Designing a minibinder against SmpB

The target is the SsrA-binding protein SmpB from Mycoplasma.

Target sequence: MAKVIAKNPLARWNFDLLETYQAGLVLEGWEVKSIRQKKVDLRGAYCLFRKQELYVVNMHVDRYMNAEGNEKRDRKLLLKKQELRKLALSQKMRGLTIVPVTLTLSPRGLVKLTIALGRGKSKFDKREKIKERDQLRQNRSYF

Starting binder sequence: DEEDKEDKKQIEEPIRGLRENIKNLKERIESGDYDEEERKDLKRFLKQFKEMLKRVEELLKSQ

Folding the sequences together gives this model.
Amino acid sequence: MAKVIAKNPLARWNFDLLETYQAGLVLEGWEVKSIRQKKVDLRGAYCLFRKQELYVVNMHVDRYMNAEGNEKRDRKLLLKKQELRKLALSQKMRGLTIVPVTLTLSPRGLVKLTIALGRGKSKFDKREKIKERDQLRQNRSYF
Amino acid sequence: DEEDKEDKKQIEEPIRGLRENIKNLKERIESGDYDEEERKDLKRFLKQFKEMLKRVEELLKSQ
């Protein structure tokens, strides 16, 4: 069972998540060590295509001890060719956004990023809950 | 009251994420490191995230 390392707060609040994909990442050794210690921040991260490859950008990985490296470097995502084509087409043709959701560590020590195709929400879920409660107050409850 | 505290936390974290996205996108657009198609995508993302932030902030004001 995979261990959750970090979650992206944007994903659940701002998007209706449709299809999900699990991606590998091209990481340096110090980055893996920092991620194992949960020294990573997905706040503000997003996915960007560059030259037909998909990257997670603005993902912060704290330096491990005195390692040299860029804490916010762009990190290439590892996906099947068919998955990359579908993501690119969905973004362009359906107007969907590719959203990083969860960074996990597999039992074998592999770092994986769950990404999803998302549609931006027009309203917060809290307002939908309030409207639902108002209807129940008018004696329209169900079982 | 526990639900109220959780609601505030759930709102504050996405807003911070949106602001960080917007800041990062502006920096990348201004950097000159991207080709025209990539800059077009960055500008589209910037517009999308700005619109999301505006709606979230308006929603919070209307409460």
């Amino acid at each position: 069972m995979a261990k959750v390392i970090a979650k992206n707060p944007l994903a659940r609040w701002n998007f209706d998540l449709l299809e999900t994909y699990q991606a590998g990442l091209v990481l340096e050794g110090w980055e893996v060590k920092s991620i194992r210690q949960k020294k990573v921040d997905l706040r503000g991260a997003y996915c960007l295509f560059r030259k037909q490859e998909l990257y997670v950008v603005n993902m912060h990985v704290d330096r491990y001890m005195n390692a040299e490296g860029n804490e916010k470097r762009d990190r290439k995502l590892l996906l099947k060719k068919q998955e990359l084509r579908k993501l690119a087409l969905s973004q362009k043709m359906r107007g969907l956004t590719i959203v990083p959701v969860t960074l996990t560590l597999s039992p074998r020590g592999l770092v994986k990023l769950t990404i999803a195709l998302g549609r931006g929400k027009s309203k917060f879920d809290k307002r939908e809950k309030i409207k639902e409660r108002d209807q129940l107050r008018q004696n329209r409850s169900y079982f | 009251d526990e639900e109220d505290k959780e609601d505030k936390k759930q709102i504050e974290e996405p807003i911070r994420g949106l602001r960080e996205n917007i800041k990062n996108l502006k920096e990348r657009i201004e950097s000159g490191d991207y080709d025209e198609e990539e800059r077009k995508d960055l500008k589209r993302f910037l517009k999308q995230f700005k619109e999301m932030l505006k709606r979230v902030e308006e929603l919070l004001k209307s409460q």

All structures here are computed, and every rise, fall or lack of change in affinity is a prediction rather than a measurement.

What happens when the binder's glutamate 20, which forms a salt bridge with the target's Arg43, changes to phenylalanine? Predicted affinity decreases, so the starting design remains the reference, the best design so far. The ring lies against the target's Asn58 and Lys72, and the binder's Arg16 also loses contact with Arg43. A large nonpolar group probably suits these polar surroundings poorly.

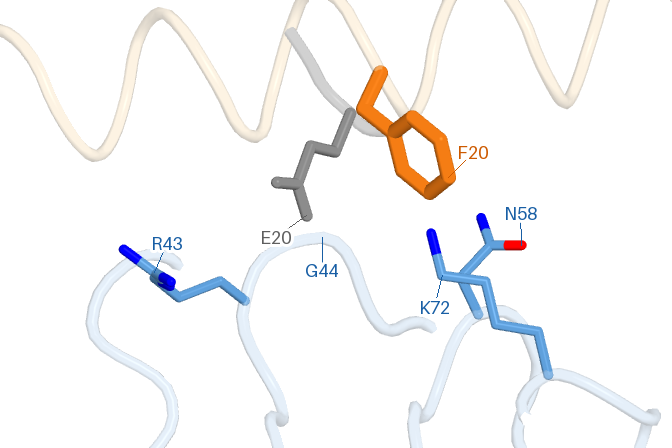
Glutamate 20 to phenylalanine, with the old side chain gray, the new one orange and the target's Arg43, Gly44, Asn58 and Lys72 blue. The close-ups each come from a single predicted structure, whose polar contacts are dashed; the text follows the consensus of the predictions, so the two can differ.

The binder's Asn21, in the first helix, rests against the target's Gly44. What does changing asparagine 21 to isoleucine do? Predicted affinity increases, and this candidate becomes the reference. Ile21 touches both Gly44 and Tyr46 of the target. Glycine leaves room beside the tyrosine, and a branched nonpolar side chain probably fills it well. The gain comes even though the binder's Glu20 loses its salt bridge.

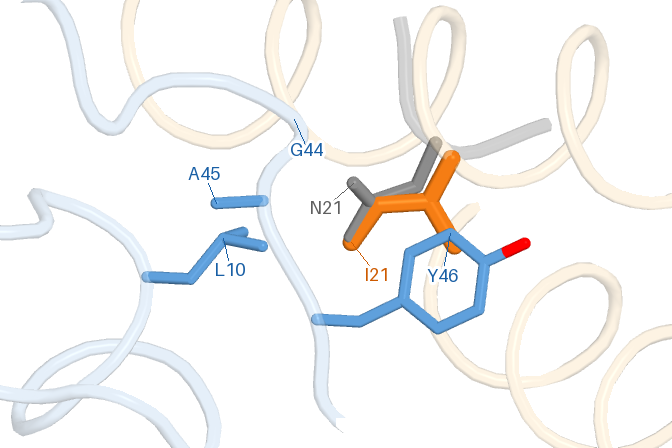
Asparagine 21 to isoleucine, near the target's Gly44, Ala45 and Tyr46.

How does a candidate fare with glutamine 10 to phenylalanine, isoleucine 21 to asparagine and glutamine 63 to leucine? In the reference, Gln10 has no lasting contact, Ile21 covers the target's Gly44 and Tyr46, and Gln63 grazes its Lys126. The result is a decrease in predicted affinity. The binder shifts, with Phe10 meeting the target's Leu136 and Phe143, Leu63 its Arg133, and Asn21 bonding to the Gly44 backbone. The binder's Arg28 loses its hydrogen bond to the target's Tyr46. Giving up Ile21 plausibly contributes, though the changes cannot be separated.

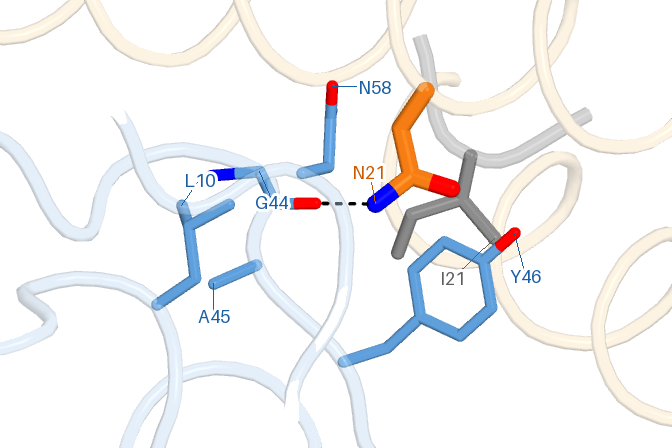
Isoleucine 21 to asparagine, near the target's Gly44, Tyr46 and Asn58.

What about isoleucine 21 to leucine, asparagine 24 to serine and aspartate 35 to alanine? Ile21 packs as before, Asn24 hydrogen-bonds to the target's Tyr46 and touches its Asn58, and Asp35 brushes its Lys51. Predicted affinity decreases. Leu21 keeps the same partners and Ala35 has none, while Ser24 bonds to Asn58 instead. The binder moves and its Arg28 also stops bonding to Tyr46, so a looser hold on that tyrosine may be responsible.

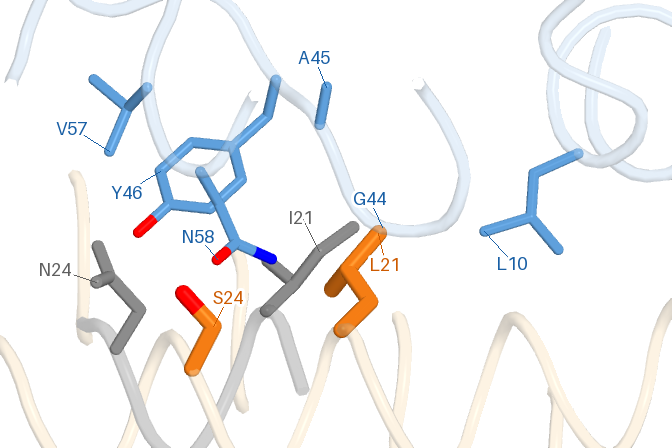
Isoleucine 21 to leucine and asparagine 24 to serine, near the target's Gly44, Tyr46 and Asn58.

In the binder's second helix, Val56 leans on the target's Phe124. What follows from valine 56 to asparagine? An increase in predicted affinity makes this the new reference. Asn56 hydrogen-bonds to the target's Trp13 and Asn14. Its amide probably satisfies polar groups that valine cannot.

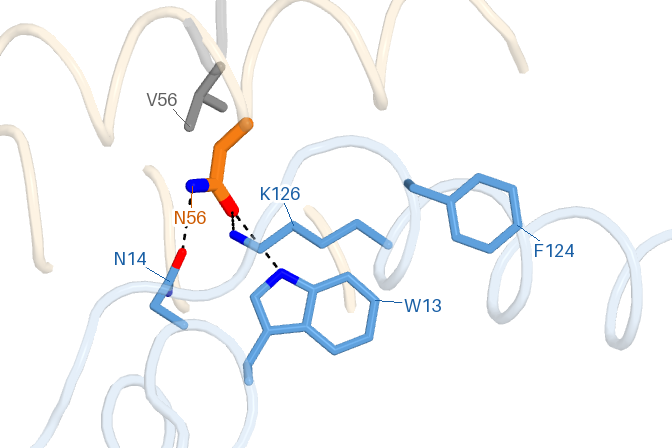
Valine 56 to asparagine, among the target's Trp13, Asn14 and Phe124.

Does leucine 59 to lysine matter, where the binder's leucine lies along the target's Lys126? Predicted affinity is essentially unchanged, and the reference stays. Lys59 touches the same residue, its carbon chain probably standing in for leucine.

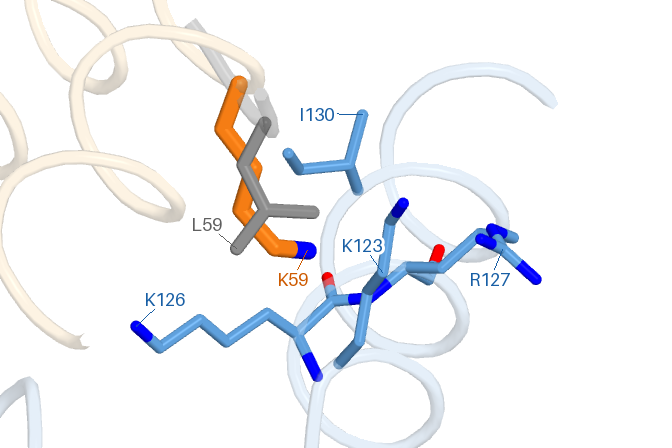
Leucine 59 to lysine, near the target's Lys123, Lys126 and Ile130.

What comes of glutamate 6 to glutamine, isoleucine 21 to valine and asparagine 56 to glutamate? Glu6 only skims the target's Arg137, Ile21 sits on its Gly44 and Tyr46, and Asn56 bonds to its Trp13 and Asn14. Together the changes decrease predicted affinity. All these contacts persist, and Glu56 adds a salt bridge to the target's Lys126. The binder's Asp7 approaches the like-charged Asp134 of the target, and valine may fill its space less well, but the cause is unresolved.

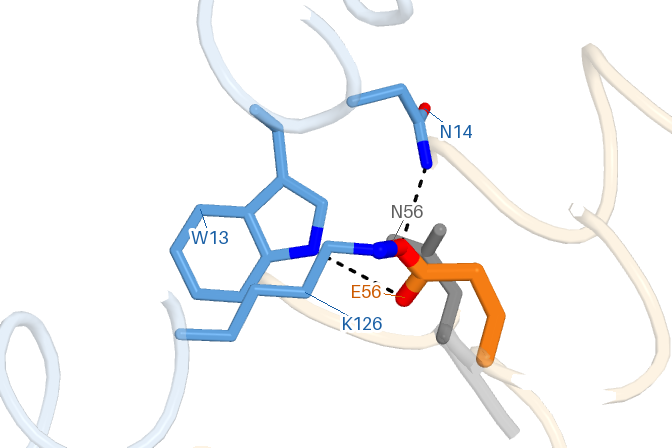
Asparagine 56 to glutamate, beside the target's Trp13, Asn14 and Lys126.

The binder's Glu3 has no regular partner, its Arg16 sits near the target's like-charged Arg43, and its Leu59 touches the target's Lys126. What do glutamate 3 to phenylalanine, arginine 16 to proline and leucine 59 to tyrosine do together? Predicted affinity increases, and all three pass into the reference. Phe3 lies against the target's Lys129 and Arg133, Tyr59 spans its Phe124 and Lys126, and Pro16 makes no stable contact. Added packing and relief of charge repulsion may both help, but no single change can take the credit.

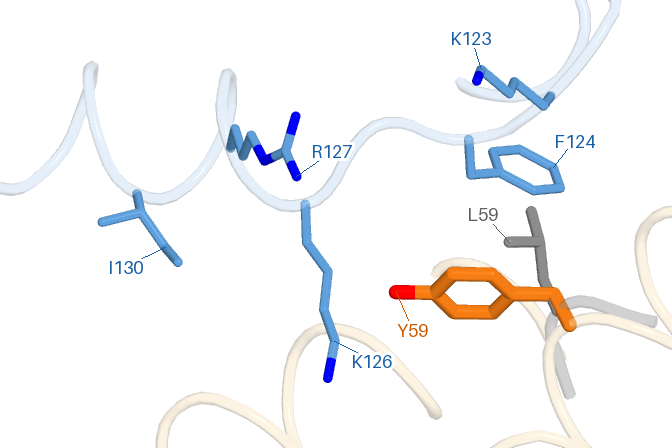
Leucine 59 to tyrosine, near the target's Phe124, Lys126 and Ile130.

The binder's Ile11 now touches the target's Phe124. What is the effect of isoleucine 11 to alanine? Predicted affinity holds steady, and the change is not kept. Alanine no longer reaches the target, which suggests that this contact contributes little.

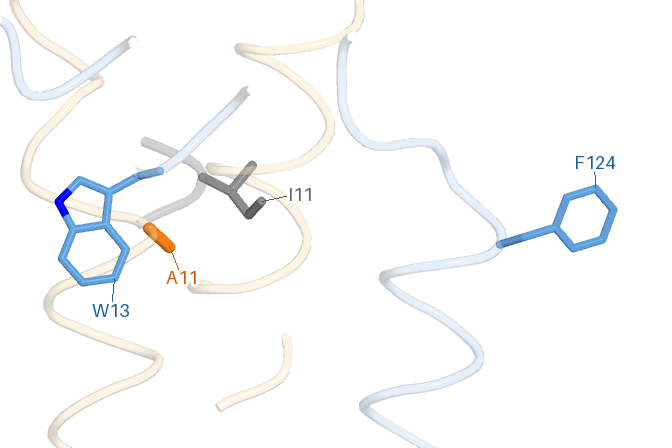
Isoleucine 11 to alanine, near the target's Trp13 and Phe124.

How do glutamine 10 to phenylalanine, isoleucine 21 to asparagine and methionine 52 to leucine combine? Gln10 now touches the target's Trp13 and bonds to its Lys129, Ile21 covers its Gly44 and Tyr46, and Met52 meets its Phe15. Predicted affinity decreases sharply. Phe10 keeps only Trp13, Asn21 keeps only Gly44, and Leu52 touches Phe15 and the neighboring Asn14. Losing Ile21 is a likely contributor, given its earlier benefit alone, but may not explain the whole drop.

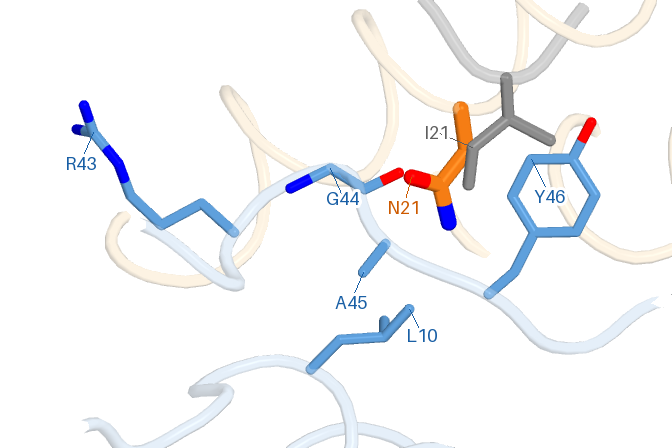
Isoleucine 21 to asparagine, near the target's Arg43, Gly44 and Tyr46.

What happens with aspartate 4 to glutamate, leucine 18 to methionine and arginine 28 to glutamate? Asp4 pairs with the target's Lys126 and Leu18 rests on its Leu10. Arg28 bonds to the target's Tyr46, touches Val57 and forms a salt bridge with Asp74. There is a large decrease in predicted affinity, and the binder cannot be placed reliably. A negative charge facing Asp74 is the obvious suspect, though the other changes may share the blame.

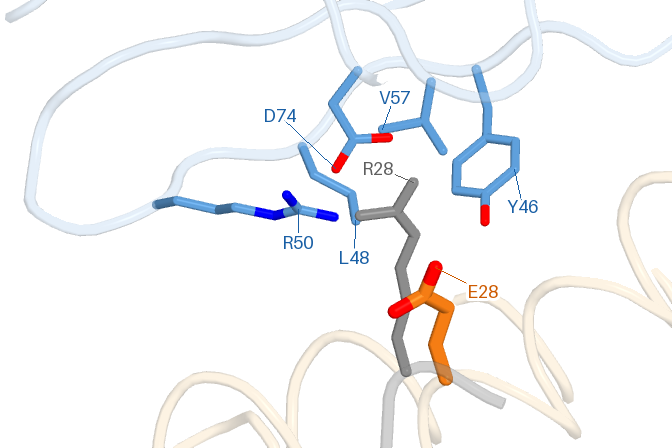
Arginine 28 to glutamate, with the target's Tyr46, Val57 and Asp74.

The binder's Asn24 bonds to the target's Tyr46 and touches its Asn58. How does asparagine 24 to aspartate compare? Predicted affinity stays about level, so the reference stands. Asp24 preserves these contacts, probably because it has a similar shape and can also accept a hydrogen bond.

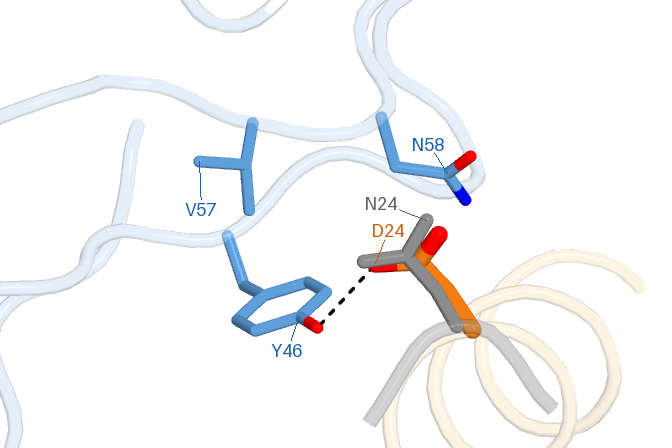
Asparagine 24 to aspartate, beside the target's Tyr46, Val57 and Asn58.

What about aspartate 7 to leucine, glutamine 10 to phenylalanine and phenylalanine 45 to methionine? Asp7 and Gln10 both contact the target's Lys129, Gln10 also meets its Trp13, and Phe45 lies on its Leu48 and Gln91. The candidate matches the reference in predicted affinity and is set aside. Leu7 and Phe10 touch Trp13, Leu7 also reaches the target's Lys126, and Met45 moves to its Tyr46. New packing may offset what is lost.

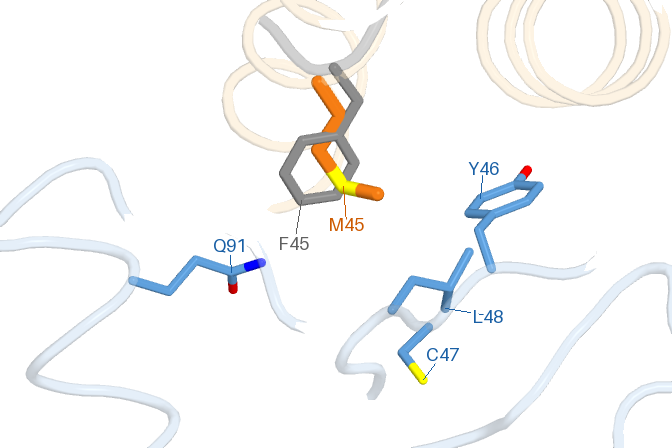
Phenylalanine 45 to methionine, near the target's Tyr46, Leu48 and Gln91.

The binder's Leu18 touches the target's Leu10, its Asp33 makes a backbone hydrogen bond with the target's Arg50, and its Gln63 bonds to the target's Lys126. What follows from leucine 18 to tryptophan, aspartate 33 to glutamine and glutamine 63 to tyrosine? Predicted affinity decreases steeply, and no dependable binding arrangement emerges. Tryptophan may be too bulky beside Leu10, but no contacts are available to confirm this.

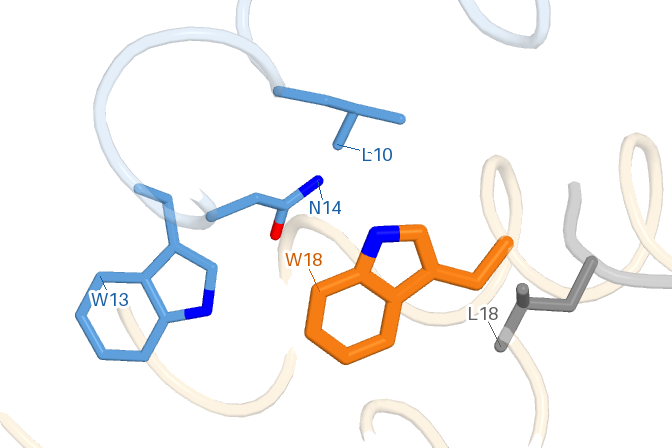
Leucine 18 to tryptophan, with the target's Leu10, Trp13 and Asn14.

The binder's Glu20 now forms a salt bridge with the target's Lys72. What does glutamate 20 to glutamine do? It leaves predicted affinity much the same and is not carried forward. Gln20 gives up the bridge and touches the target's Gly44. Taken with the phenylalanine result, this suggests that polarity or modest size matters more here than charge.

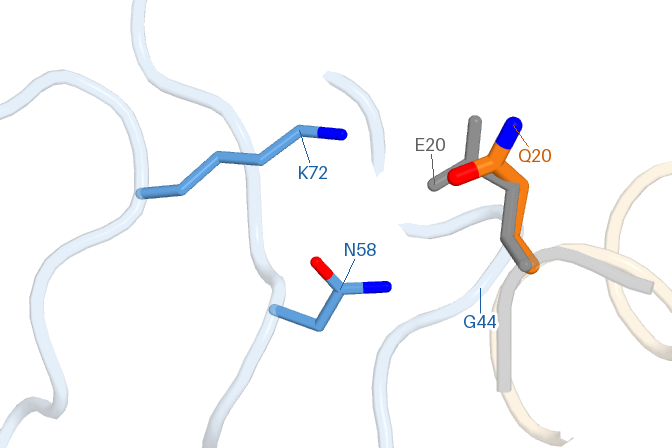
Glutamate 20 to glutamine, near the target's Gly44, Asn58 and Lys72.

The binder's Gly17 makes only glancing contact with the target's Arg43 and Gly44. What is the effect of glycine 17 to lysine? Predicted affinity decreases. Lys17 presses on both residues and on the target's Leu10, and forms a salt bridge with its Asp41. However, the binder's Asp7, Ile11 and Glu13 lose earlier contacts, so the long side chain may disturb how the first helix sits.

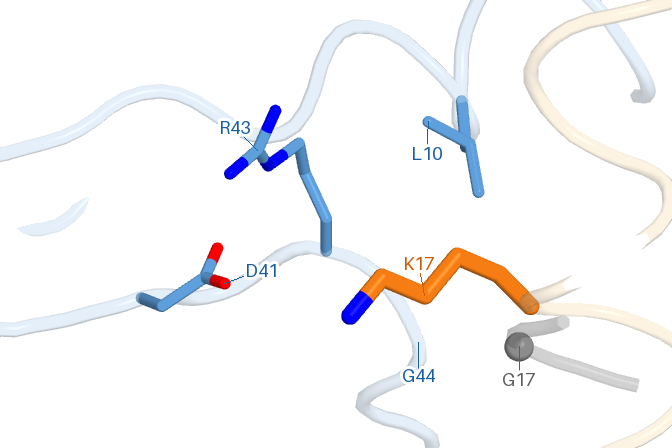
Glycine 17 to lysine, among the target's Leu10, Asp41, Arg43 and Gly44.

How does asparagine 24 to valine fare, where the binder's asparagine bonds to the target's Tyr46 and touches its Asn58? This change decreases predicted affinity. Val24 still touches both but has no side-chain group for hydrogen bonding, and the binder's Arg28 loses its bond to Tyr46 too. Since aspartate is tolerated, polar bonding to the tyrosine is probably what counts.

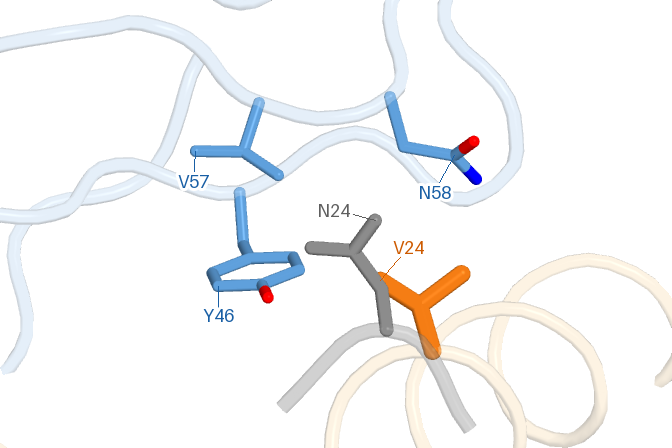
Asparagine 24 to valine, beside the target's Tyr46, Val57 and Asn58.

What comes of phenylalanine 3 to glutamate, asparagine 24 to aspartate and glutamine 48 to asparagine? Phe3 lies on the target's Lys129 and Arg133, Asn24 bonds to its Tyr46, and Gln48 bonds to its Thr97. Predicted affinity shows no clear change, and the reference stays. Asp24 keeps its bond, Glu3 just brushes Arg133, and Asn48 has no steady partner. Neither Phe3 nor the bond to Thr97 seems essential.

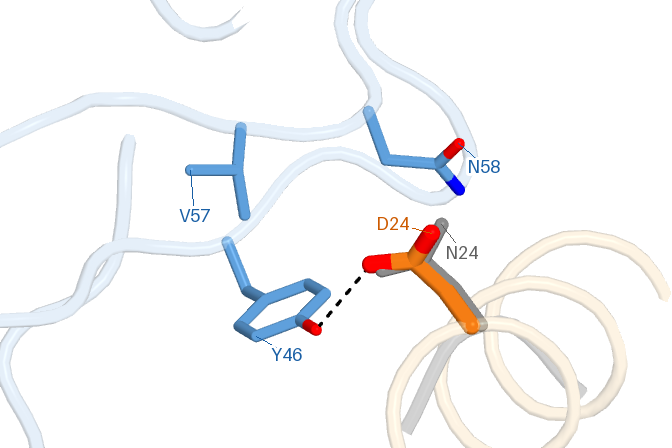
Asparagine 24 to aspartate, with the target's Tyr46, Val57 and Asn58.

The best design overall is this reference, which differs from the start by Phe3, Pro16, Ile21, Asn56 and Tyr59. Its predicted affinity is far higher, and its interface is modelled with confidence.

Final binder sequence: DEFDKEDKKQIEEPIPGLREIIKNLKERIESGDYDEEERKDLKRFLKQFKEMLKRNEEYLKSQ

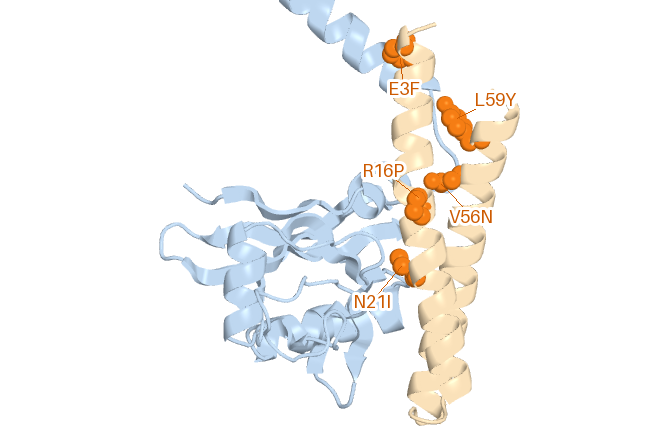
The final complex, with the target pale blue, the binder pale orange and the side chains that differ from the start as orange spheres.

The predictions favor a binder that surrounds the target's Tyr46. That means isoleucine at binder position 21 for packing, asparagine or aspartate at 24 for hydrogen bonding, and probably arginine at 28, which also pairs with the target's Asp74. Near the target's Trp13 and Asn14, they favor asparagine over valine at binder position 56. With less certainty, they support leucine at 18 against the target's Leu10, tyrosine at 59 against its Phe124 and Lys126, and removing the positive charge at 16. Binder positions 3, 11 and 48 appear more forgiving.

The predictions argue against lysine in place of the binder's Gly17, an aromatic ring at 20 and valine at 24. Replacing Leu18 or Ile21, or making position 28 negative, also looks risky, although those changes come only in combinations. An extra salt bridge does not guarantee higher predicted affinity, so each new contact should be weighed against what it displaces.